Side-chain changes in a nanobody modelled against a ParB/Sulfiredoxin domain

The target is a ParB/Sulfiredoxin domain-containing protein from Cyanophyceae, and the sequence used may represent a single domain of it. The site is made mostly of loops and mixes nonpolar side chains, exposed backbone and acidic groups. All structures and outcomes here express a prediction model's judgement of the interface, and none comes from an experiment.

Target sequence: MPQTQRVSLSEIRHVDRSELRESRLNTLLNGYLPFEKVLESSSDPIALYPGTKPYDICDGRHRIYLARQKGYSSVSVVFA

Starting nanobody: EVQLVESGGGLVQAGGSLRLSCVASGIVSLSDNTAWYRQPPGNERDWVATIHDDRTKEADSVKGRFTVSRDNAKNTLYLQMNSLEPEDTATYYCWDLRKRIWGQGTLVTVSS

Structure prediction before any mutation:
């Protein structure tokens, strides 16, 4: 069964800047791969906990934060 | 090819406890993001608990009764189930998020 889903960013909990590490933000913004490729990585997907909306984040806080800043409306996720 | 293998299921009286185990076949390790789901008879597969690195989260319906853990030396994911209720009767599945694979399941039956 496919486990990847597209989820609207409005359905995911807010990410405060204070949760984030500057080194990770820098790597995502200035890294070798384009942000779009890192955002949609199949080998390191954004992971959400199942449950009621807004979804809690298992992994991918930095990418979600940056996706919001860059004007994305949705992201590909896997539920943990 | 990698398979996840659950074990430890069986018949237990209400109020009892069971410990489920999950390992990956061969020399392959479980990933850092693994979970337990369950499918009650005639129902959808429901999330039970997740462990990602050193962080855990359990579904509200099992919080305080079930504990997910991982023994890295044994490459084994565990689910400790205490204070079992008939409503916990289900096939329990191991999920490895990075590998995107499910186990075959282990049946837990809780009798009143």

Residues are numbered sequentially along each chain, without an antibody numbering scheme. Initially the binder's CDR2 and neighbouring framework lie against target Tyr49, Pro50, Asp56, Cys58 and Asp59. CDR3 reaches target Thr4, Ser42, Asp44, Pro45 and the chain's end, Val78 to Ala80. Each candidate is built on and compared with the working design, the best so far, which at first is the starting nanobody.

1. The first candidate changes binder Trp95 to Ile in CDR3, where the tryptophan hydrogen-bonds to the backbone of target Phe79. The predicted effect is strongly negative. The model cannot place the binder with confidence. Isoleucine has neither the broad ring nor its NH donor, and either loss could matter.

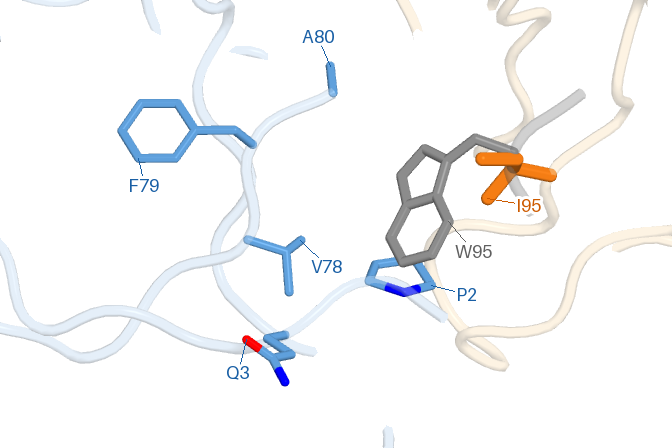
Trp95 to Ile near target Val78, Phe79 and Ala80, with the old side chain in gray, the new one in orange and target residues in blue. Here and below, any dashes link polar atoms that lie close in one sampled model; a bond that most other predictions lack is treated as absent in the text.

2. In CDR1, binder Asn33 only grazes target Ala47, Cys58 and Ala80. Changing Asn33 to Phe gives a candidate that is far inferior by the score. No reliable binding arrangement emerges, perhaps because a rigid aromatic ring is too bulky for the space between these residues.

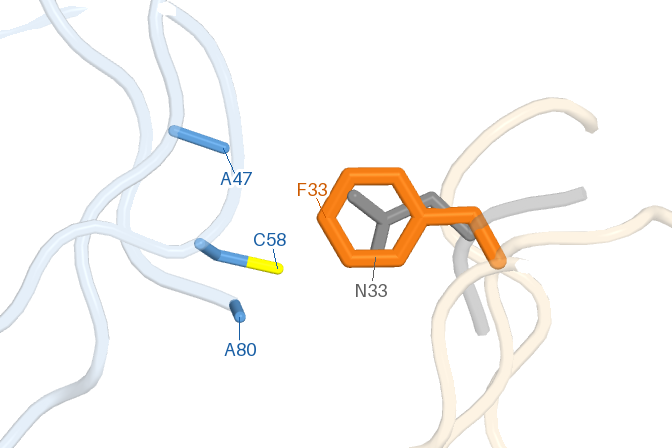
Asn33 to Phe, with target Ala47, Cys58 and Ala80.

3. Asn33 to Phe is now paired with Lys57 to Arg in CDR2. Besides the asparagine's light contacts, this replaces a lysine that rests on target Tyr49 and forms a salt bridge with Asp56. The pair underperforms badly in silico, again without a dependable placement. Since Phe33 alone does the same, little can be learned about Arg57.

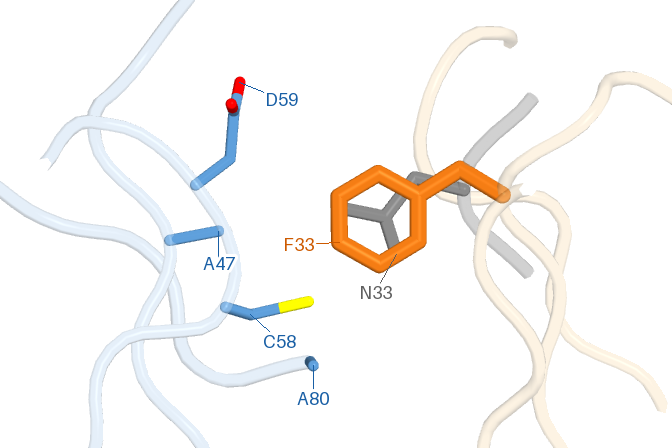
The Asn33 to Phe change, with target Ala47, Cys58, Asp59 and Ala80.

4. Binder Arg100, in CDR3, hydrogen-bonds to target Thr4 and the backbone of Ser42. With Arg100 to Thr, the modelled interaction gets much weaker. Threonine lies against target Pro2, and binder Lys57 gains packing on Asp56, but these apparently do not make up for the arginine's two hydrogen-bond partners.

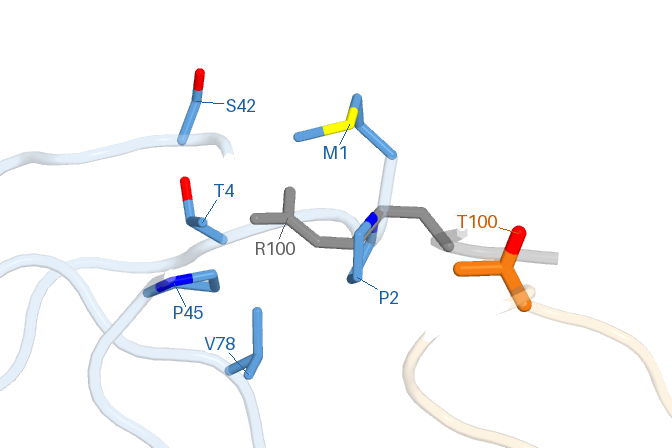
Arg100 to Thr among target Met1, Pro2, Thr4, Ser42 and Pro45.

5. Leu97 to Phe enlarges a CDR3 side chain that sits against target Pro45, Val78 and Ala80. The change is predicted to weaken binding greatly. The ring keeps these partners and adds Ala47, but binder Thr50 loses its packing on target Ala80. The patch suits nonpolar groups, yet this one may be large enough to displace its neighbours.

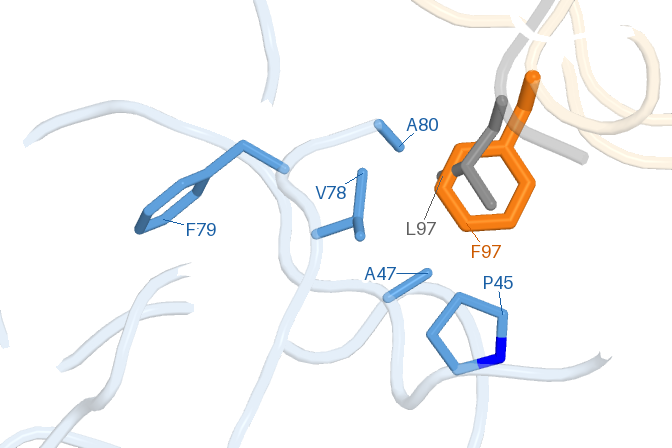
Leu97 to Phe beside target Pro45, Ala47, Val78 and Ala80.

6. This candidate makes two CDR2 changes, Thr50 to Tyr and His52 to Lys. The threonine contacts target Tyr49 and Ala80, while the histidine lies on Cys58 and Asp59 and hydrogen-bonds to the Cys58 backbone. By the score, the result is greatly inferior, and the binder's position becomes uncertain. Crowding by tyrosine or a poor fit of lysine could be responsible, but the two cannot be separated.

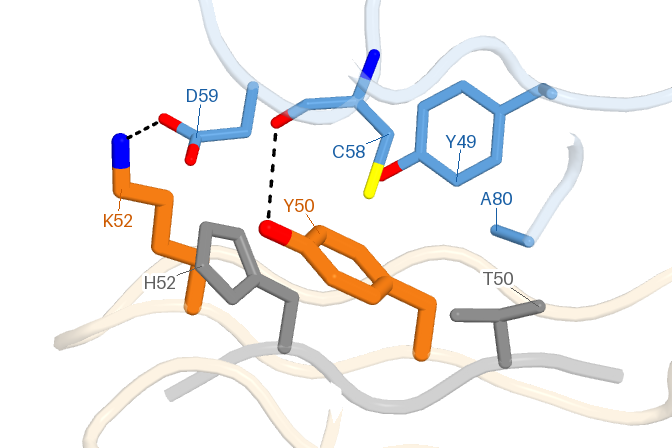
Thr50 to Tyr and His52 to Lys, with target Tyr49, Cys58, Asp59 and Ala80.

7. Binder Ser29, in CDR1, has no persistent contact with the target. Changing Ser29 to Phe leaves predicted binding essentially unchanged. The phenylalanine finds no steady partner either, so its nonpolar surface presumably adds nothing to the interface.

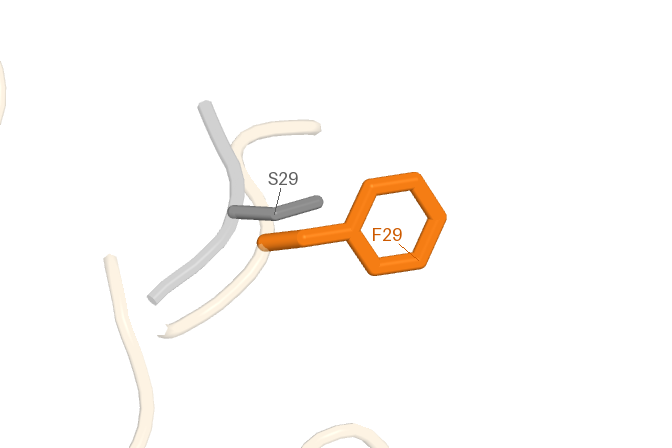
Ser29 to Phe, with no target residue near enough to be drawn.

8. Thr34 to Met, at a CDR1 position without lasting target contact, accompanies Arg100 to Asp, which replaces the residue bonded to target Thr4 and Ser42. The candidate performs about as well in silico as the working design and is not kept. Met34 stays out of the interface, while Asp100 settles against target Met1 and Pro2. Binder Trp95 gains packing on Ala80, and Leu97 on Pro2. These contacts may offset the lost hydrogen bonds.

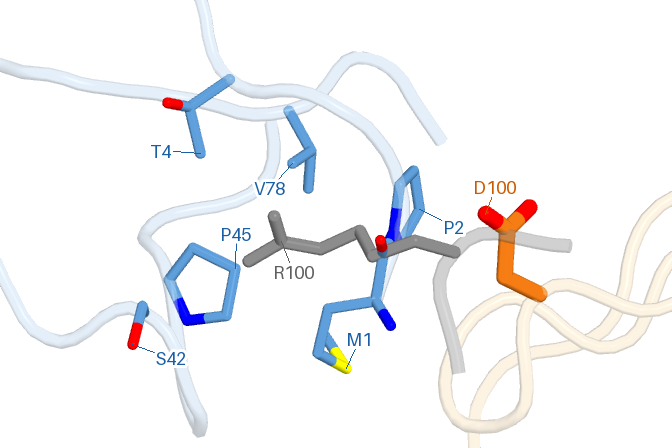
The Arg100 to Asp change, with target Met1, Pro2, Thr4 and Ser42.

9. Arg100 to Ser puts a small hydroxyl side chain in place of the same link to target Thr4 and Ser42. The predicted effect is negative. Serine merely brushes Met1 and Pro2, although binder Lys57 gains packing on target Asp56. It seems too short to replace what arginine supplies.

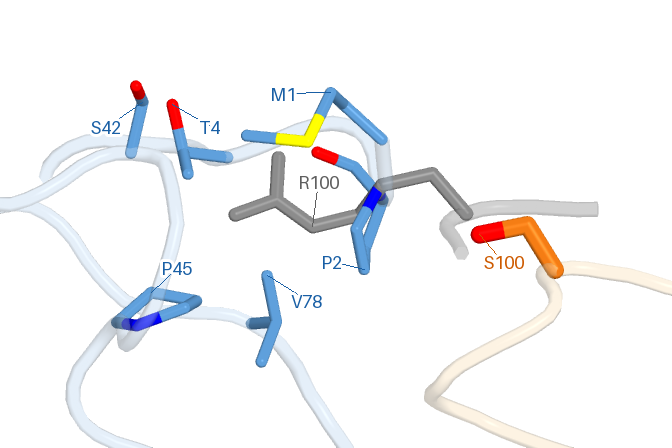
Arg100 to Ser, with target Met1, Pro2, Thr4 and Ser42.

10. Leu97 to Val is combined with Arg100 to Asp, altering the contacts with target Pro45, Val78 and Ala80 and those with Thr4 and Ser42. Together the changes are predicted to strengthen binding, and both enter the working design. Val97 keeps Val78 and Ala80 but leaves Pro45, and Asp100 rests on Met1 and Pro2. Binder Trp95 gains packing on target Ala80, while framework Tyr37 loses its hydrogen bond to that residue's backbone. The smaller valine may let CDR3 seat better, but it is never tested alone, so the credit belongs to the pair.

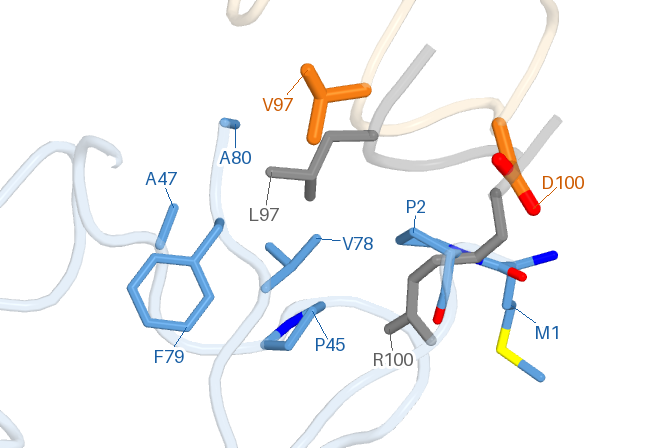
Leu97 to Val and Arg100 to Asp, with target Met1, Pro2, Pro45, Val78 and Ala80.

11. Asn33 to Leu returns to the binder position that lightly touches target Ala47, Cys58 and Ala80. This candidate outperforms the working design in silico and replaces it. Leucine just reaches Ala47 and Cys58, so the contacts do not explain the gain. Possibly these nonpolar surroundings prefer a hydrocarbon to an amide, provided it is smaller and more adaptable than phenylalanine.

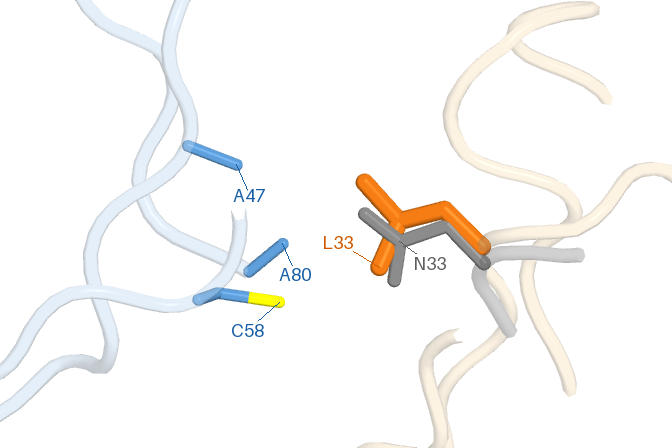
Asn33 to Leu, with target Ala47, Cys58 and Ala80.

12. Binder His52 packs against target Cys58 and Asp59 and hydrogen-bonds to the Cys58 backbone. After His52 to Leu, the modelled interaction is about as strong as before, and histidine is retained. Leucine preserves the packing without the hydrogen bond, suggesting that filling this space matters more than polarity.

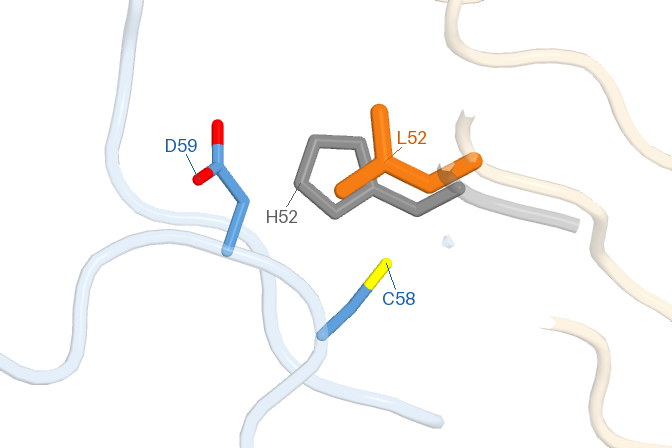
His52 to Leu against target Cys58 and Asp59.

13. Asp100 to Gly removes the binder side chain that lies on target Met1 and Pro2. The predicted effect is sharply negative. Only a faint contact with Pro2 remains, and binder Thr50 loses its packing on Ala80, although Tyr37 regains its hydrogen bond there. Lost contact and a more flexible loop are both plausible causes.

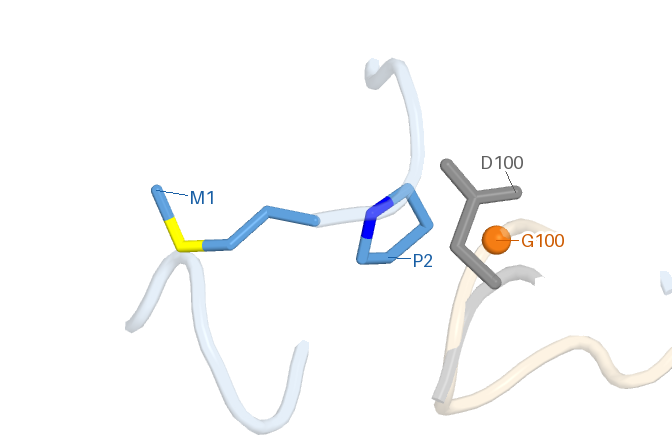
Asp100 to Gly beside target Met1 and Pro2.

14. In the working design, CDR3 Arg98 forms salt bridges with target Asp44 and Asp59. Changing Arg98 to His is roughly neutral by the score, so arginine stays. Histidine hydrogen-bonds to Asp44, binder Val97 gains contact with Pro2, and His52 loses its bond to the Cys58 backbone. A polar partner for Asp44 may be enough, even without a full positive charge.

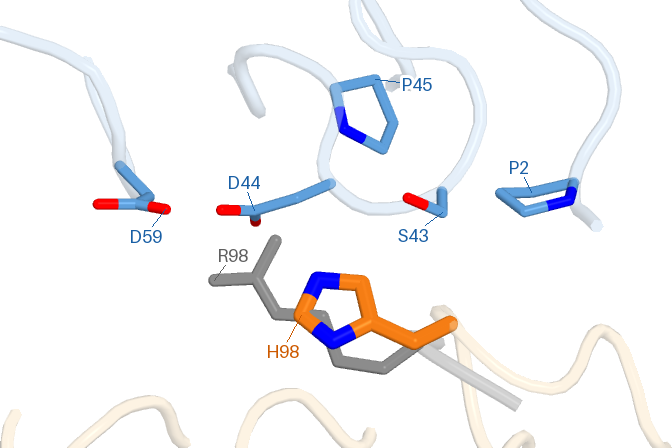
Arg98 to His near target Asp44, Pro45 and Asp59.

15. Asp100 to Ser shortens and neutralizes the binder residue resting on target Met1 and Pro2. The modelled interaction becomes far weaker. Serine scarcely reaches either residue, and binder Trp95 loses its packing on Ala80, though Leu33 gains some there. Aspartate's size or charge therefore seems to matter.

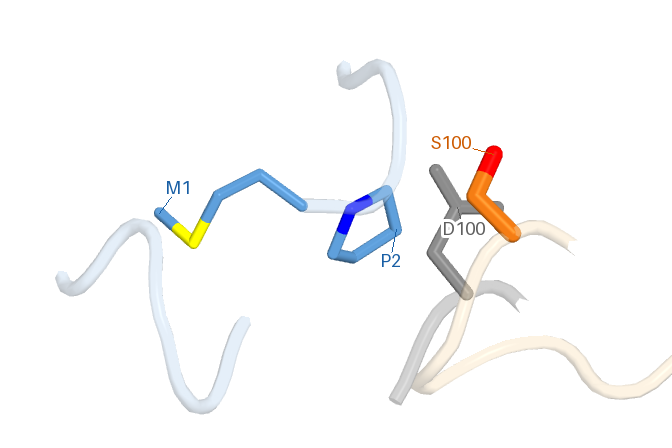
Asp100 to Ser beside target Met1 and Pro2.

16. Asp100 to Arg restores the original residue in place of the one contacting target Met1 and Pro2. The reversal is predicted to weaken binding markedly. Arginine bonds to the Ser42 backbone and lies on Pro45, but does not recover Thr4. Binder Leu33 packs against Cys58, and Tyr37 both packs and hydrogen-bonds at Ala80, which Trp95 no longer packs on. The added contacts do not account for the decline, and the preference at position 100 may depend on having Val97 and Leu33.

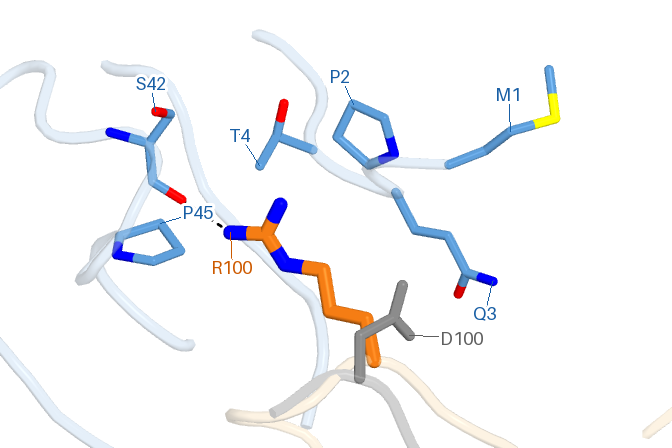
Asp100 to Arg among target Met1, Pro2, Thr4, Ser42 and Pro45.

The best design overall is candidate 11, carrying Asn33 to Leu, Leu97 to Val and Arg100 to Asp. It is far superior to the starting nanobody by the score, and its interface is modelled with confidence.

Final nanobody: EVQLVESGGGLVQAGGSLRLSCVASGIVSLSDLTAWYRQPPGNERDWVATIHDDRTKEADSVKGRFTVSRDNAKNTLYLQMNSLEPEDTATYYCWDVRKDIWGQGTLVTVSS

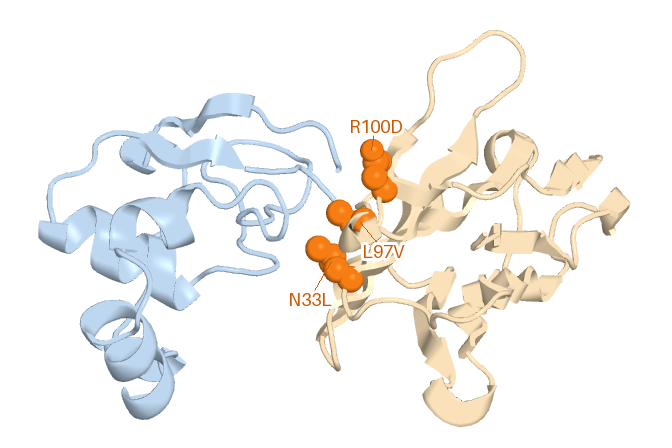
The final complex, with the target in pale blue, the binder in pale orange and side chains differing from the start as orange spheres.

The predictions favor close, moderately sized nonpolar packing around the target's Val78 and Ala80. Binder Val97 covers both, while Trp95 and Thr50 also meet Ala80, the threonine adding a backbone hydrogen bond. Leucine is preferred at nearby position 33. With Val97 and Leu33 present, aspartate against target Met1 and Pro2 is clearly the best residue tried at position 100.

Binder Trp47 and Lys57 cover target Tyr49, and the lysine pairs with Asp56, though neither is tested alone. Position 52 accepts histidine or leucine against Cys58 and Asp59, and position 98 accepts arginine or histidine facing Asp44. The predictions argue against phenylalanine at 33 or 97, isoleucine at 95, Tyr50 combined with Lys52, and glycine, serine, threonine or a return to arginine at 100.